The starting design is a 122-residue nanobody (VHH) modelled against an FCD domain-containing protein from Stappiaceae.

Target sequence: MAGHVLAGLSDEERHALYLRLIQRLLPGLHGELEHRPLNGELLIRHQVLLQRAHDAERRRGIAGHWTFDANRLIGLAQAVEIAGKLASRL

Starting design: QVQLVESGGGVVQAGGSLRLSCAASGSILNIDIMAWYRQAPGNVRRLVAAIRVDTGRINYEDSVRGRFTISRDNAENTVSLQMNSLKPEDTAIYYCNVDGVDLDEEEAVDSWGQGTQVTVSS

Predicted complex (target, then binder):
């Protein structure tokens, strides 16, 4: 699963993967990085917003909503995990 | 707060066309899904068409496939529903819905418009 892949990545690779994920999943957050470095305060904000998006998609899946996107759910879970790992190293 | 402003409803003869529009404003949003629902008298609200913003994937209720077209304008956070070949069975209140995340409030969004009446006379 996503956790196994992340365990094999360097900090640099983890950071790069994170940026690619948020650019796809929550582009507004990626846009903020054009003017601010990704620091602990911003990572806390990212975790909150990524978790909100994850929970909304999870609810669509539980409800059997035909717009449910399993790939998006997986990506959001991965992004939440990476954000936590990045925050722990700051 | 997110506000949805709907327009384009009205009365039309069977076979006619209408275009509904809905614009989201009031907050910086990361929208996941923009959708149109409808509710006929005595019935539950049902999904008509939806577009997933990140992939562009579109889904339609079977009864409208080929007659209705959902589209969006990224620059204005606007979703539209082009309704062609309208039938009396399409008579309903149509609701715009956006589902996503409010980046300013840091909360999930599941917001609805006020509804716009579409009436198709035979």
């Amino acid at each position: 699963m996503a956790g196994h892949v992340l365990a094999g990545l360097s900090d640099e690779e983890r950071h790069a993967l994170y940026l690619r994920l948020i650019q796809r999943l929550l582009p507004g957050l990626h846009g903020e990085l054009e003017h601010r470095p990704l620091n602990g305060e911003l990572l806390i904000r990212h975790q909150v917003l990524l978790q909100r998006a994850h929970d909304a998609e999870r609810r669509r899946g539980i409800a059997g909503h035909w717009t449910f996107d399993a790939n998006r759910l997986i990506g959001l879970a991965q992004a939440v995990e990476i954000a936590g790992k990045l925050a722990s190293r700051l | 707060q997110v506000q949805l402003v709907e327009s384009g409803g009205g009365v039309v003869q069977a076979g006619g066309s209408l275009r509904l529009s809905c614009a989201a404003s009031g907050s910086i949003l990361n929208i996941d899904i923009m959708a149109w629902y409808r509710q006929a008298p005595g019935n539950v609200r049902r999904l008509v068409a939806a577009i997933r913003v990140d992939t562009g994937r579109i889904n339609y209720e079977d009864s409208v496939r080929g007659r209705f077209t959902i589209s969006r304008d990224n620059a204005e956070n606007t979703v539209s529903l082009q309704m062609n070949s309208l039938k009396p069975e399409d008579t309903a209140i149509y609701y715009c819905n956006v589902d996503g995340v409010d980046l300013d409030e840091e909360e999930a969004v599941d917001s609805w418009g006020q509804g716009t009446q579409v009436t198709v006379s035979s």

Residues are numbered sequentially along each chain, not by an antibody scheme. The binder sits on a mostly helical, arginine-rich surface. Its third binding loop, CDR3, lies along target Arg45, Leu49 and Ala53, while CDR1 touches target Leu26 and reaches Arg60 and Arg72. CDR2 and the framework residue Leu47 meet the target loop around Trp66. Every structure and effect here is computed, with outcomes judged from a model's assessment of the interface and nothing measured in a laboratory.

Each design is made from the best so far, called the working design, and compared with it. Substitutions carry forward only when predicted binding improves.

## Design 1: L103V

Binder Leu103, in CDR3, rests against target Gly28 and Leu49 and makes a backbone hydrogen bond to Arg45. Changing it to valine is predicted to weaken binding. The variant cannot be placed confidently, so its contacts are unknown, but valine may be too short to fill the same space.

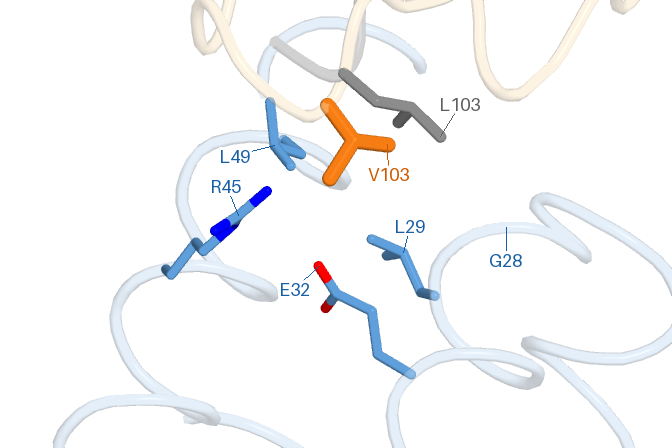
L103V is shown near target Gly28, Arg45 and Leu49, with the old side chain gray, the new one orange and target residues blue. In every panel, a dashed line is a polar contact in that particular model; the text goes by what most predictions agree on, which may be fewer bonds.

## Design 2: N30I

In CDR1, isoleucine replaces Asn30, which touches target Leu26. Predicted binding weakens, and no reliable arrangement of the complex emerges. Although a leucine is nearby, the position may prefer a polar side chain to a branched hydrocarbon.

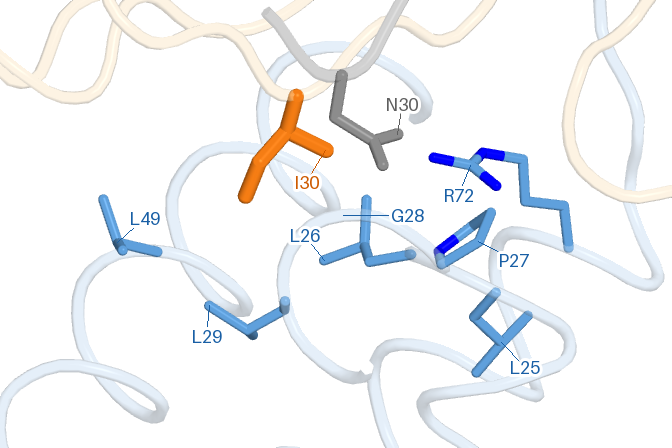
N30I is shown with target Leu26, Pro27, Gly28 and their neighbours.

## Design 3: I33T

Binder Ile33 lies against target Arg60 and Thr67. A threonine here is predicted to weaken binding. The new contacts are uncertain, but a smaller, more polar residue would plausibly cover less of the nonpolar parts of those target side chains.

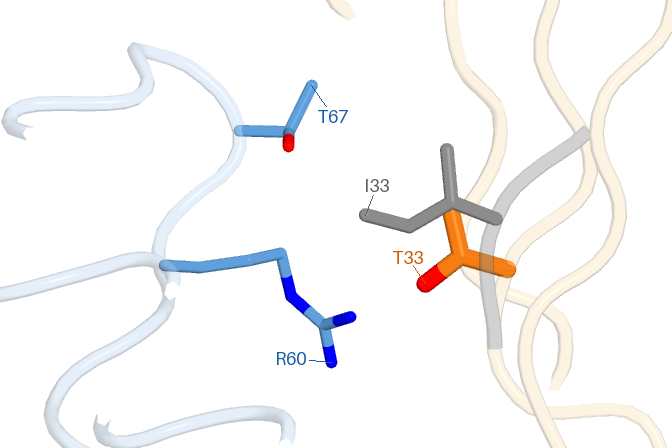
I33T is shown beside target Arg60 and Thr67.

## Design 4: L103G

This substitution removes the binder's Leu103 side chain from its place against target Gly28 and Leu49. It is predicted to weaken binding, so the starting sequence remains the working design. The model offers no dependable placement. Glycine probably gives up packing and also loosens the loop.

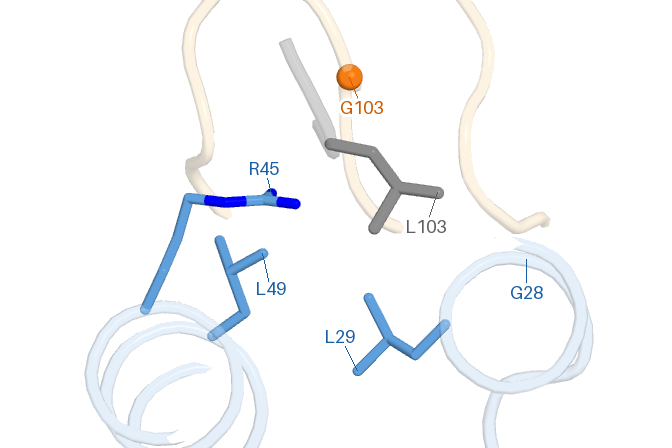
L103G is shown with target Gly28, Leu29, Arg45 and Leu49.

## Design 5: D54E

Asp54, in CDR2, forms a salt bridge with target Arg72 while lying near the like-charged Asp69. Lengthening it to glutamate is predicted to strengthen binding, and D54E enters the working design.

Glu54 stays near Asp69 and keeps the Arg72 pairing, but it also packs against target Arg24 and forms a salt bridge with it. Elsewhere, binder Asn30 gains contact with target Pro27. The extra methylene group probably lets the same charge reach a partner that aspartate cannot.

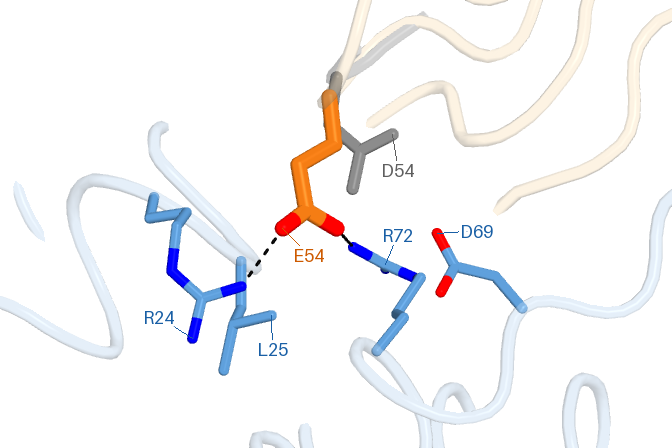
D54E is shown among target Arg24, Leu25, Asp69 and Arg72.

## Design 6: E106Y

Glu106, in CDR3, forms a salt bridge with target Arg45, leans on Leu49 and makes a backbone hydrogen bond to target Arg52. With tyrosine in its place, predicted binding weakens sharply. The binder's position becomes uncertain. Loss of the charge pairing is a likely cause, and the bulky ring may add to the cost.

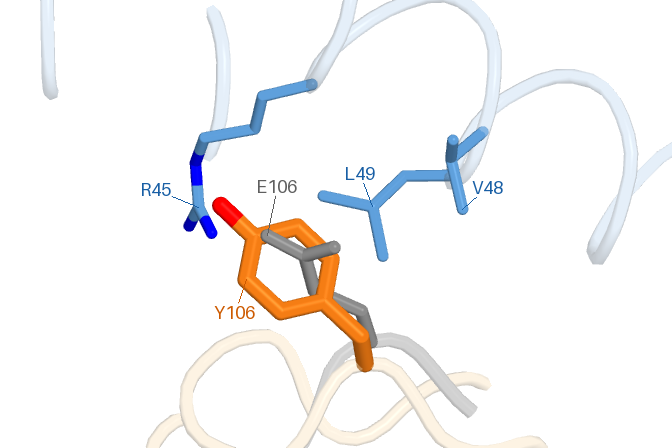
E106Y, laid onto the earlier design's pose, is shown with target Arg45, Val48 and Leu49.

## Design 7: L103S

Serine replaces binder Leu103, the contact for target Gly28 and Leu49. This is predicted to weaken binding greatly, and it leaves no trustworthy geometry to inspect. Together with valine and glycine, serine suggests that this patch needs a nonpolar side chain of sufficient length.

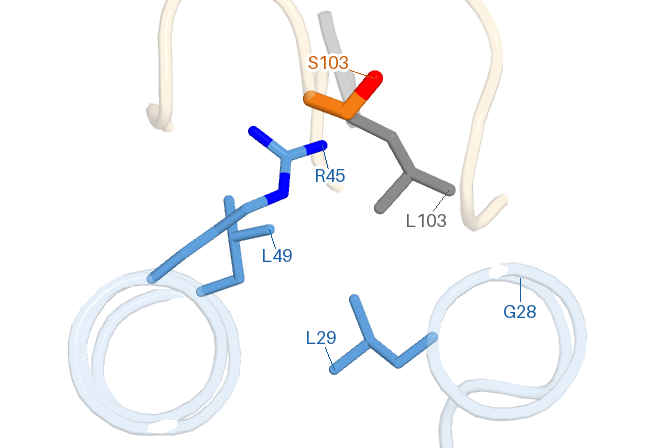
L103S is shown near target Gly28, Leu29, Arg45 and Leu49.

## Design 8: D32Y and E106I

Two binder acids change together: Asp32, paired with target Arg60 and Arg72, becomes tyrosine, and Glu106, paired with target Arg45, becomes isoleucine. The combination is predicted to weaken binding severely. The complex is not modelled with confidence. Neither replacement can form a salt bridge, which may explain the loss, though their shares cannot be separated.

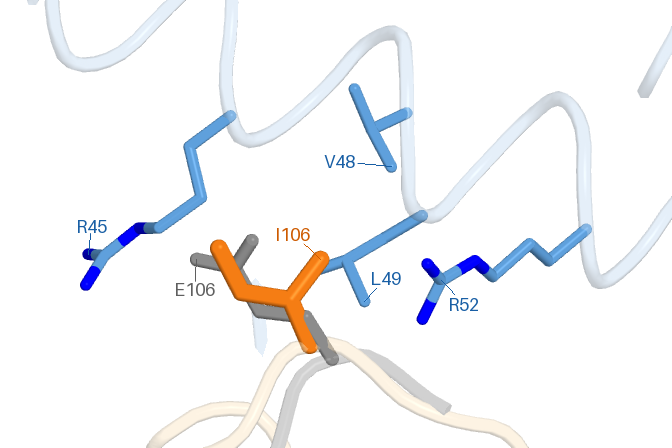
E106I is shown with target Arg45, Val48, Leu49 and Arg52.

## Design 9: I33Y

Binder Ile33, tucked against target Arg60 and Thr67, now becomes tyrosine. Binding is predicted to weaken by a wide margin, with no clear placement for the binder. Since the smaller threonine also loses ground, this space may suit a medium-sized aliphatic group and lack room for a ring.

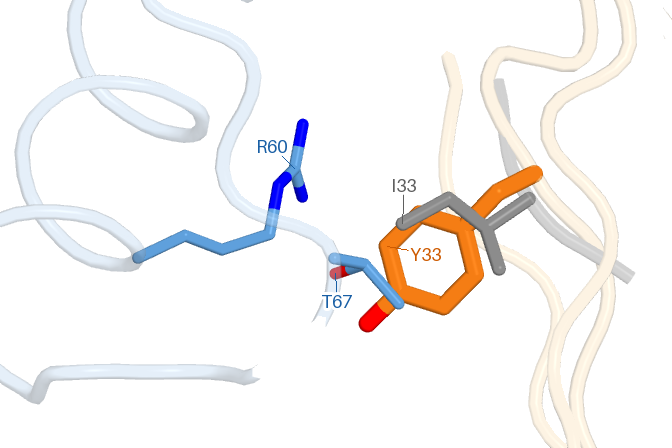
I33Y is shown next to target Arg60 and Thr67.

## Design 10: N59W and A108D

Tryptophan replaces binder Asn59, which packs against target Trp66, and aspartate replaces binder Ala108, which only grazes target Arg52. Together they are predicted to weaken binding greatly. No reliable contacts are available to explain why. Tryptophan might crowd the target loop, or aspartate might disturb CDR3.

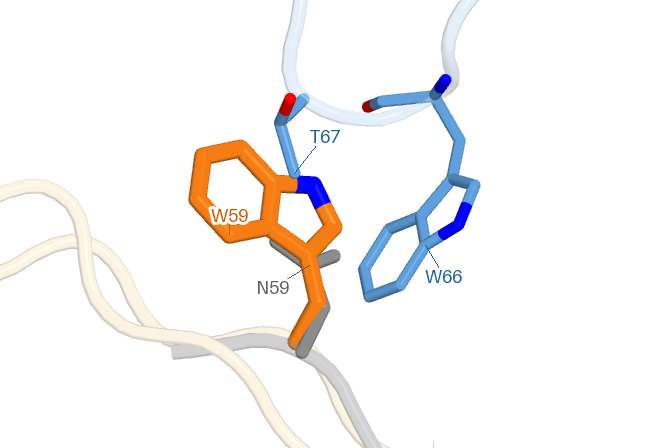
N59W is shown beside target Trp66 and Thr67.

## Design 11: E54I

The working design's Glu54 forms salt bridges with target Arg24 and Arg72. Exchanging it for isoleucine is predicted to weaken binding substantially. The resulting structure is too uncertain to read, but a hydrocarbon cannot pair with arginine, suggesting that charge matters here as well as reach.

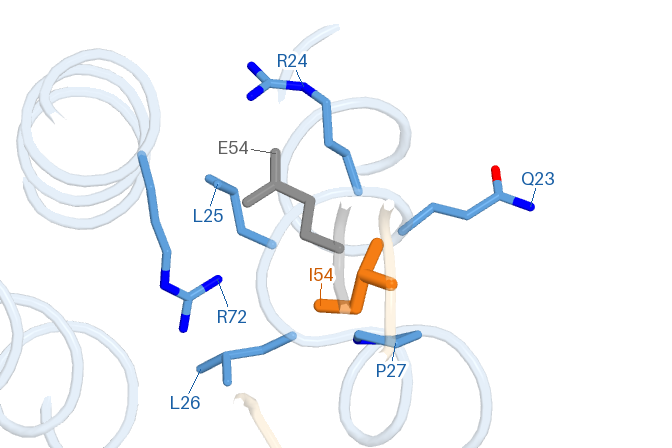
E54I is shown with target Arg24, Arg72 and nearby residues.

## Design 12: E107Y

Binder Glu107 makes only glancing contact with target Leu49 and Arg52. Tyrosine at this position is predicted to weaken binding sharply, and the model finds no convincing fit. The old contacts do little to explain so large an effect, although longer-range attraction to the arginine-rich surface may be involved.

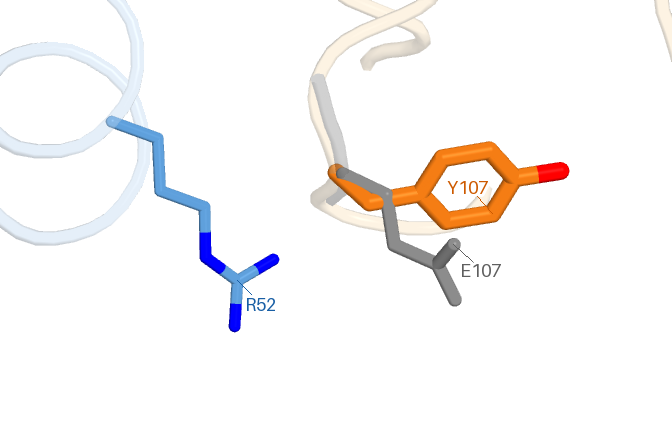
E107Y is shown near target Arg52.

## Design 13: E107Q

The same Glu107, at the edge of target Leu49 and Arg52, becomes glutamine. Predicted binding weakens, though less than with tyrosine. The new contacts are again unresolved. Because glutamine keeps roughly the shape of glutamate, the result points to a role for the negative charge.

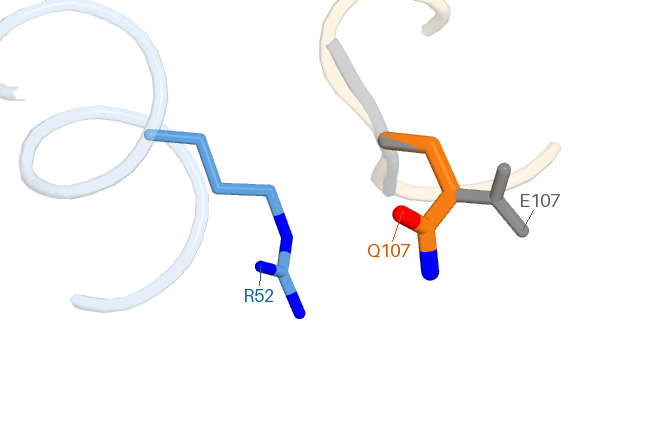
E107Q is shown with target Arg52.

## Design 14: D99Q

Asp99, in CDR3, forms a salt bridge with target Arg60. Glutamine here is predicted to strengthen binding, so D99Q joins D54E in the working design.

Gln99 holds Arg60 through a hydrogen bond instead. The contacts alone do not explain why this trade helps. Binder Asp32 already pairs with Arg60, so a longer, neutral partner may satisfy the arginine without crowding negative charges together.

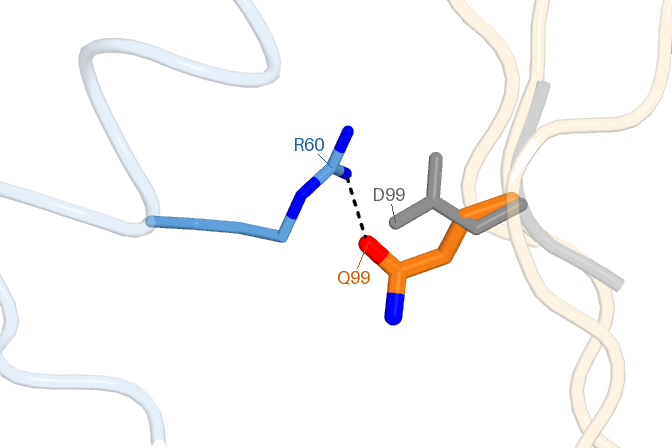
D99Q is shown beside target Arg60.

## Design 15: I33L and E106D

Binder Ile33, against target Arg60 and Thr67, becomes leucine, while Glu106, against target Arg45 and Leu49, shortens to aspartate. The pair is predicted to weaken binding greatly, and the binder has no well-defined position. Either substitution could be responsible. Both preserve chemical class, which suggests that exact shape or length matters at one site at least.

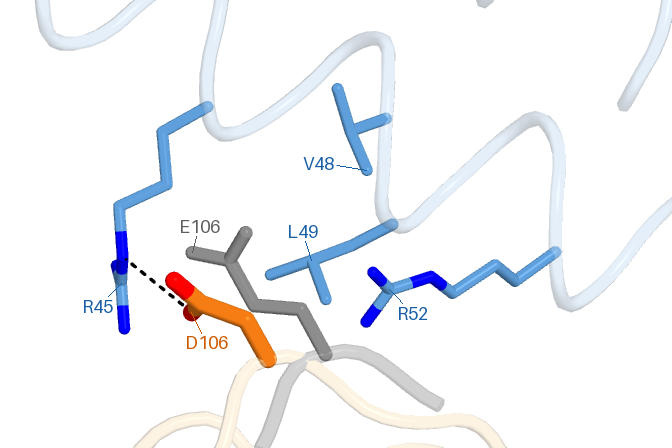
E106D is shown with target Arg45, Val48, Leu49 and Arg52.

## Design 16: V101Y and E106S

In CDR3, tyrosine replaces Val101, which sits on target Leu49 and Ala53, and serine replaces Glu106, the partner of target Arg45. A large weakening of binding is predicted. With no credible structure, the cause stays open: the ring may be too big for the helix surface, serine may forfeit a needed charge, or both.

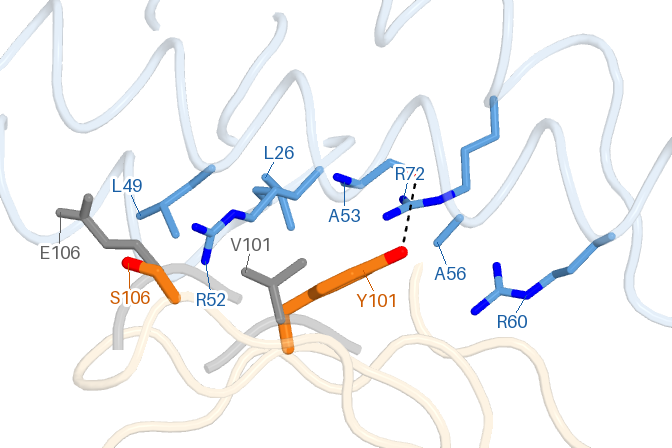
V101Y and E106S are shown with target residues including Leu49, Arg52 and Ala53.

## Design 17: E54Y and L103M

Binder Glu54, paired with target Arg24 and Arg72, becomes tyrosine, and Leu103, on target Gly28 and Leu49, becomes methionine. These substitutions are predicted to weaken binding.

Tyr54 only brushes target Arg24, Leu25 and Arg72, and the salt bridges at this position are gone. Met103 keeps leucine's contacts and adds target Leu29. That makes E54Y the likelier cause, although neither change is tested alone.

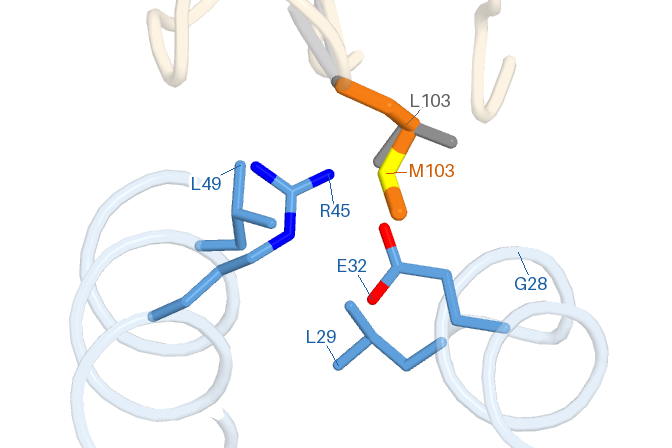
L103M is shown among target Gly28, Leu29, Glu32, Arg45 and Leu49.

## Design 18: R52K and E106P

In the working design, the binder's own Arg52, in CDR2, packs against target Thr67 and hydrogen-bonds to its backbone. It becomes lysine, while binder Glu106, which engages target Arg45, Leu49 and Arg52, becomes proline. The result is predicted to weaken binding severely.

Lys52 keeps the hydrogen bond and forms a salt bridge with target Glu57, though near the positive Arg60 and Arg72. Pro106 retains only the backbone hydrogen bond to target Arg52. Binder Leu103 now packs against target Arg45 but loses its hydrogen bond there and its Gly28 contact, and binder Glu107 loses a salt bridge to target Arg52 that the working design has acquired. New packing of binder Ile28 on target Gly28 and binder Asp32 on target Arg72 evidently does not compensate. The losses cluster in CDR3, suggesting that proline distorts the loop as well as removing a charge.

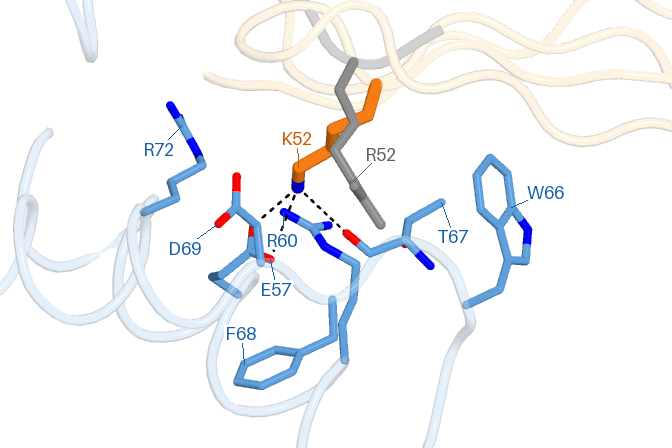
R52K is shown with target Glu57, Arg60, Thr67 and Arg72.

## Design 19: N30D and R52K

Binder Asn30, which by now touches target Leu26 and hydrogen-bonds to the Gly28 backbone, becomes aspartate. Binder Arg52, against target Thr67, again becomes lysine. This combination is predicted to strengthen binding greatly, and both substitutions are kept.

Asp30 packs along target Leu26, Pro27 and Gly28 and hydrogen-bonds to the backbone of Gly28 and Leu29. Lys52 preserves the Thr67 contacts and pairs with target Glu57, despite the nearby Arg60 and Arg72. Binder Glu54 also gains packing against target Arg72. A carboxylate is a good acceptor for backbone NH groups, and the slimmer lysine may fit more easily among arginines. Neither substitution is isolated, so the credit belongs to the pair.

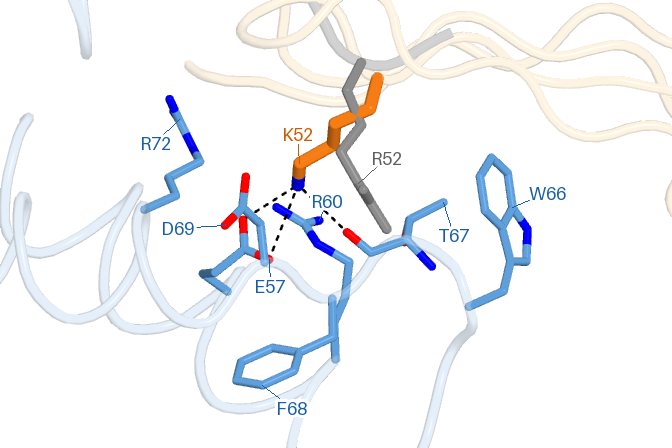
R52K is shown near target Glu57, Arg60, Arg72 and the loop from Trp66 to Asp69.

## The resulting design

The best design overall carries N30D, R52K, D54E and D99Q, and it is predicted to bind far more strongly than the starting design, with a confidently modelled interface.

Final sequence: QVQLVESGGGVVQAGGSLRLSCAASGSILDIDIMAWYRQAPGNVRRLVAAIKVETGRINYEDSVRGRFTISRDNAENTVSLQMNSLKPEDTAIYYCNVQGVDLDEEEAVDSWGQGTQVTVSS

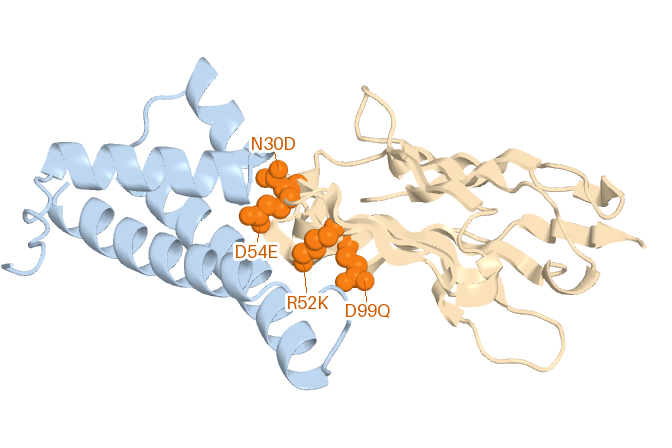
The whole final complex is shown with the target pale blue, the binder pale orange and the side chains of N30D, R52K, D54E and D99Q as orange spheres.

The predictions favor a binder that meets this target's arginines with well-placed acids: Asp32 for target Arg60 and Arg72, Glu54 for target Arg24 and Arg72, Glu106 for target Arg45, and Glu107 for target Arg52. Single substitutions support the acids at 54, 106 and 107, while the case for Asp32 rests on its contacts and a combined change. More negative charge is not always preferred, since neutral glutamine outperforms aspartate at binder position 99. Asp30 and Lys52 are favored together, the first facing the target backbone at Gly28 and Leu29 and the second facing target Glu57.

Among these polar contacts, the predictions favor closely fitting aliphatic side chains: Ile33 against target Arg60 and Thr67, and Val101 and Leu103 around target Leu49. Binder Leu47, Ala50 and Asn59 pack around target Trp66, and binder Arg57 hydrogen-bonds to its backbone, although none of this group is varied alone.

The changes to avoid in the binder, on these predictions, are shortening Leu103, putting a small polar or aromatic residue at 33, placing isoleucine at 30, and removing the charge at 54, 106 or 107. Every design that introduces an aromatic ring also has weaker predicted binding, so the favored approach is to match the charge and reach of each side chain to its partner before adding bulk.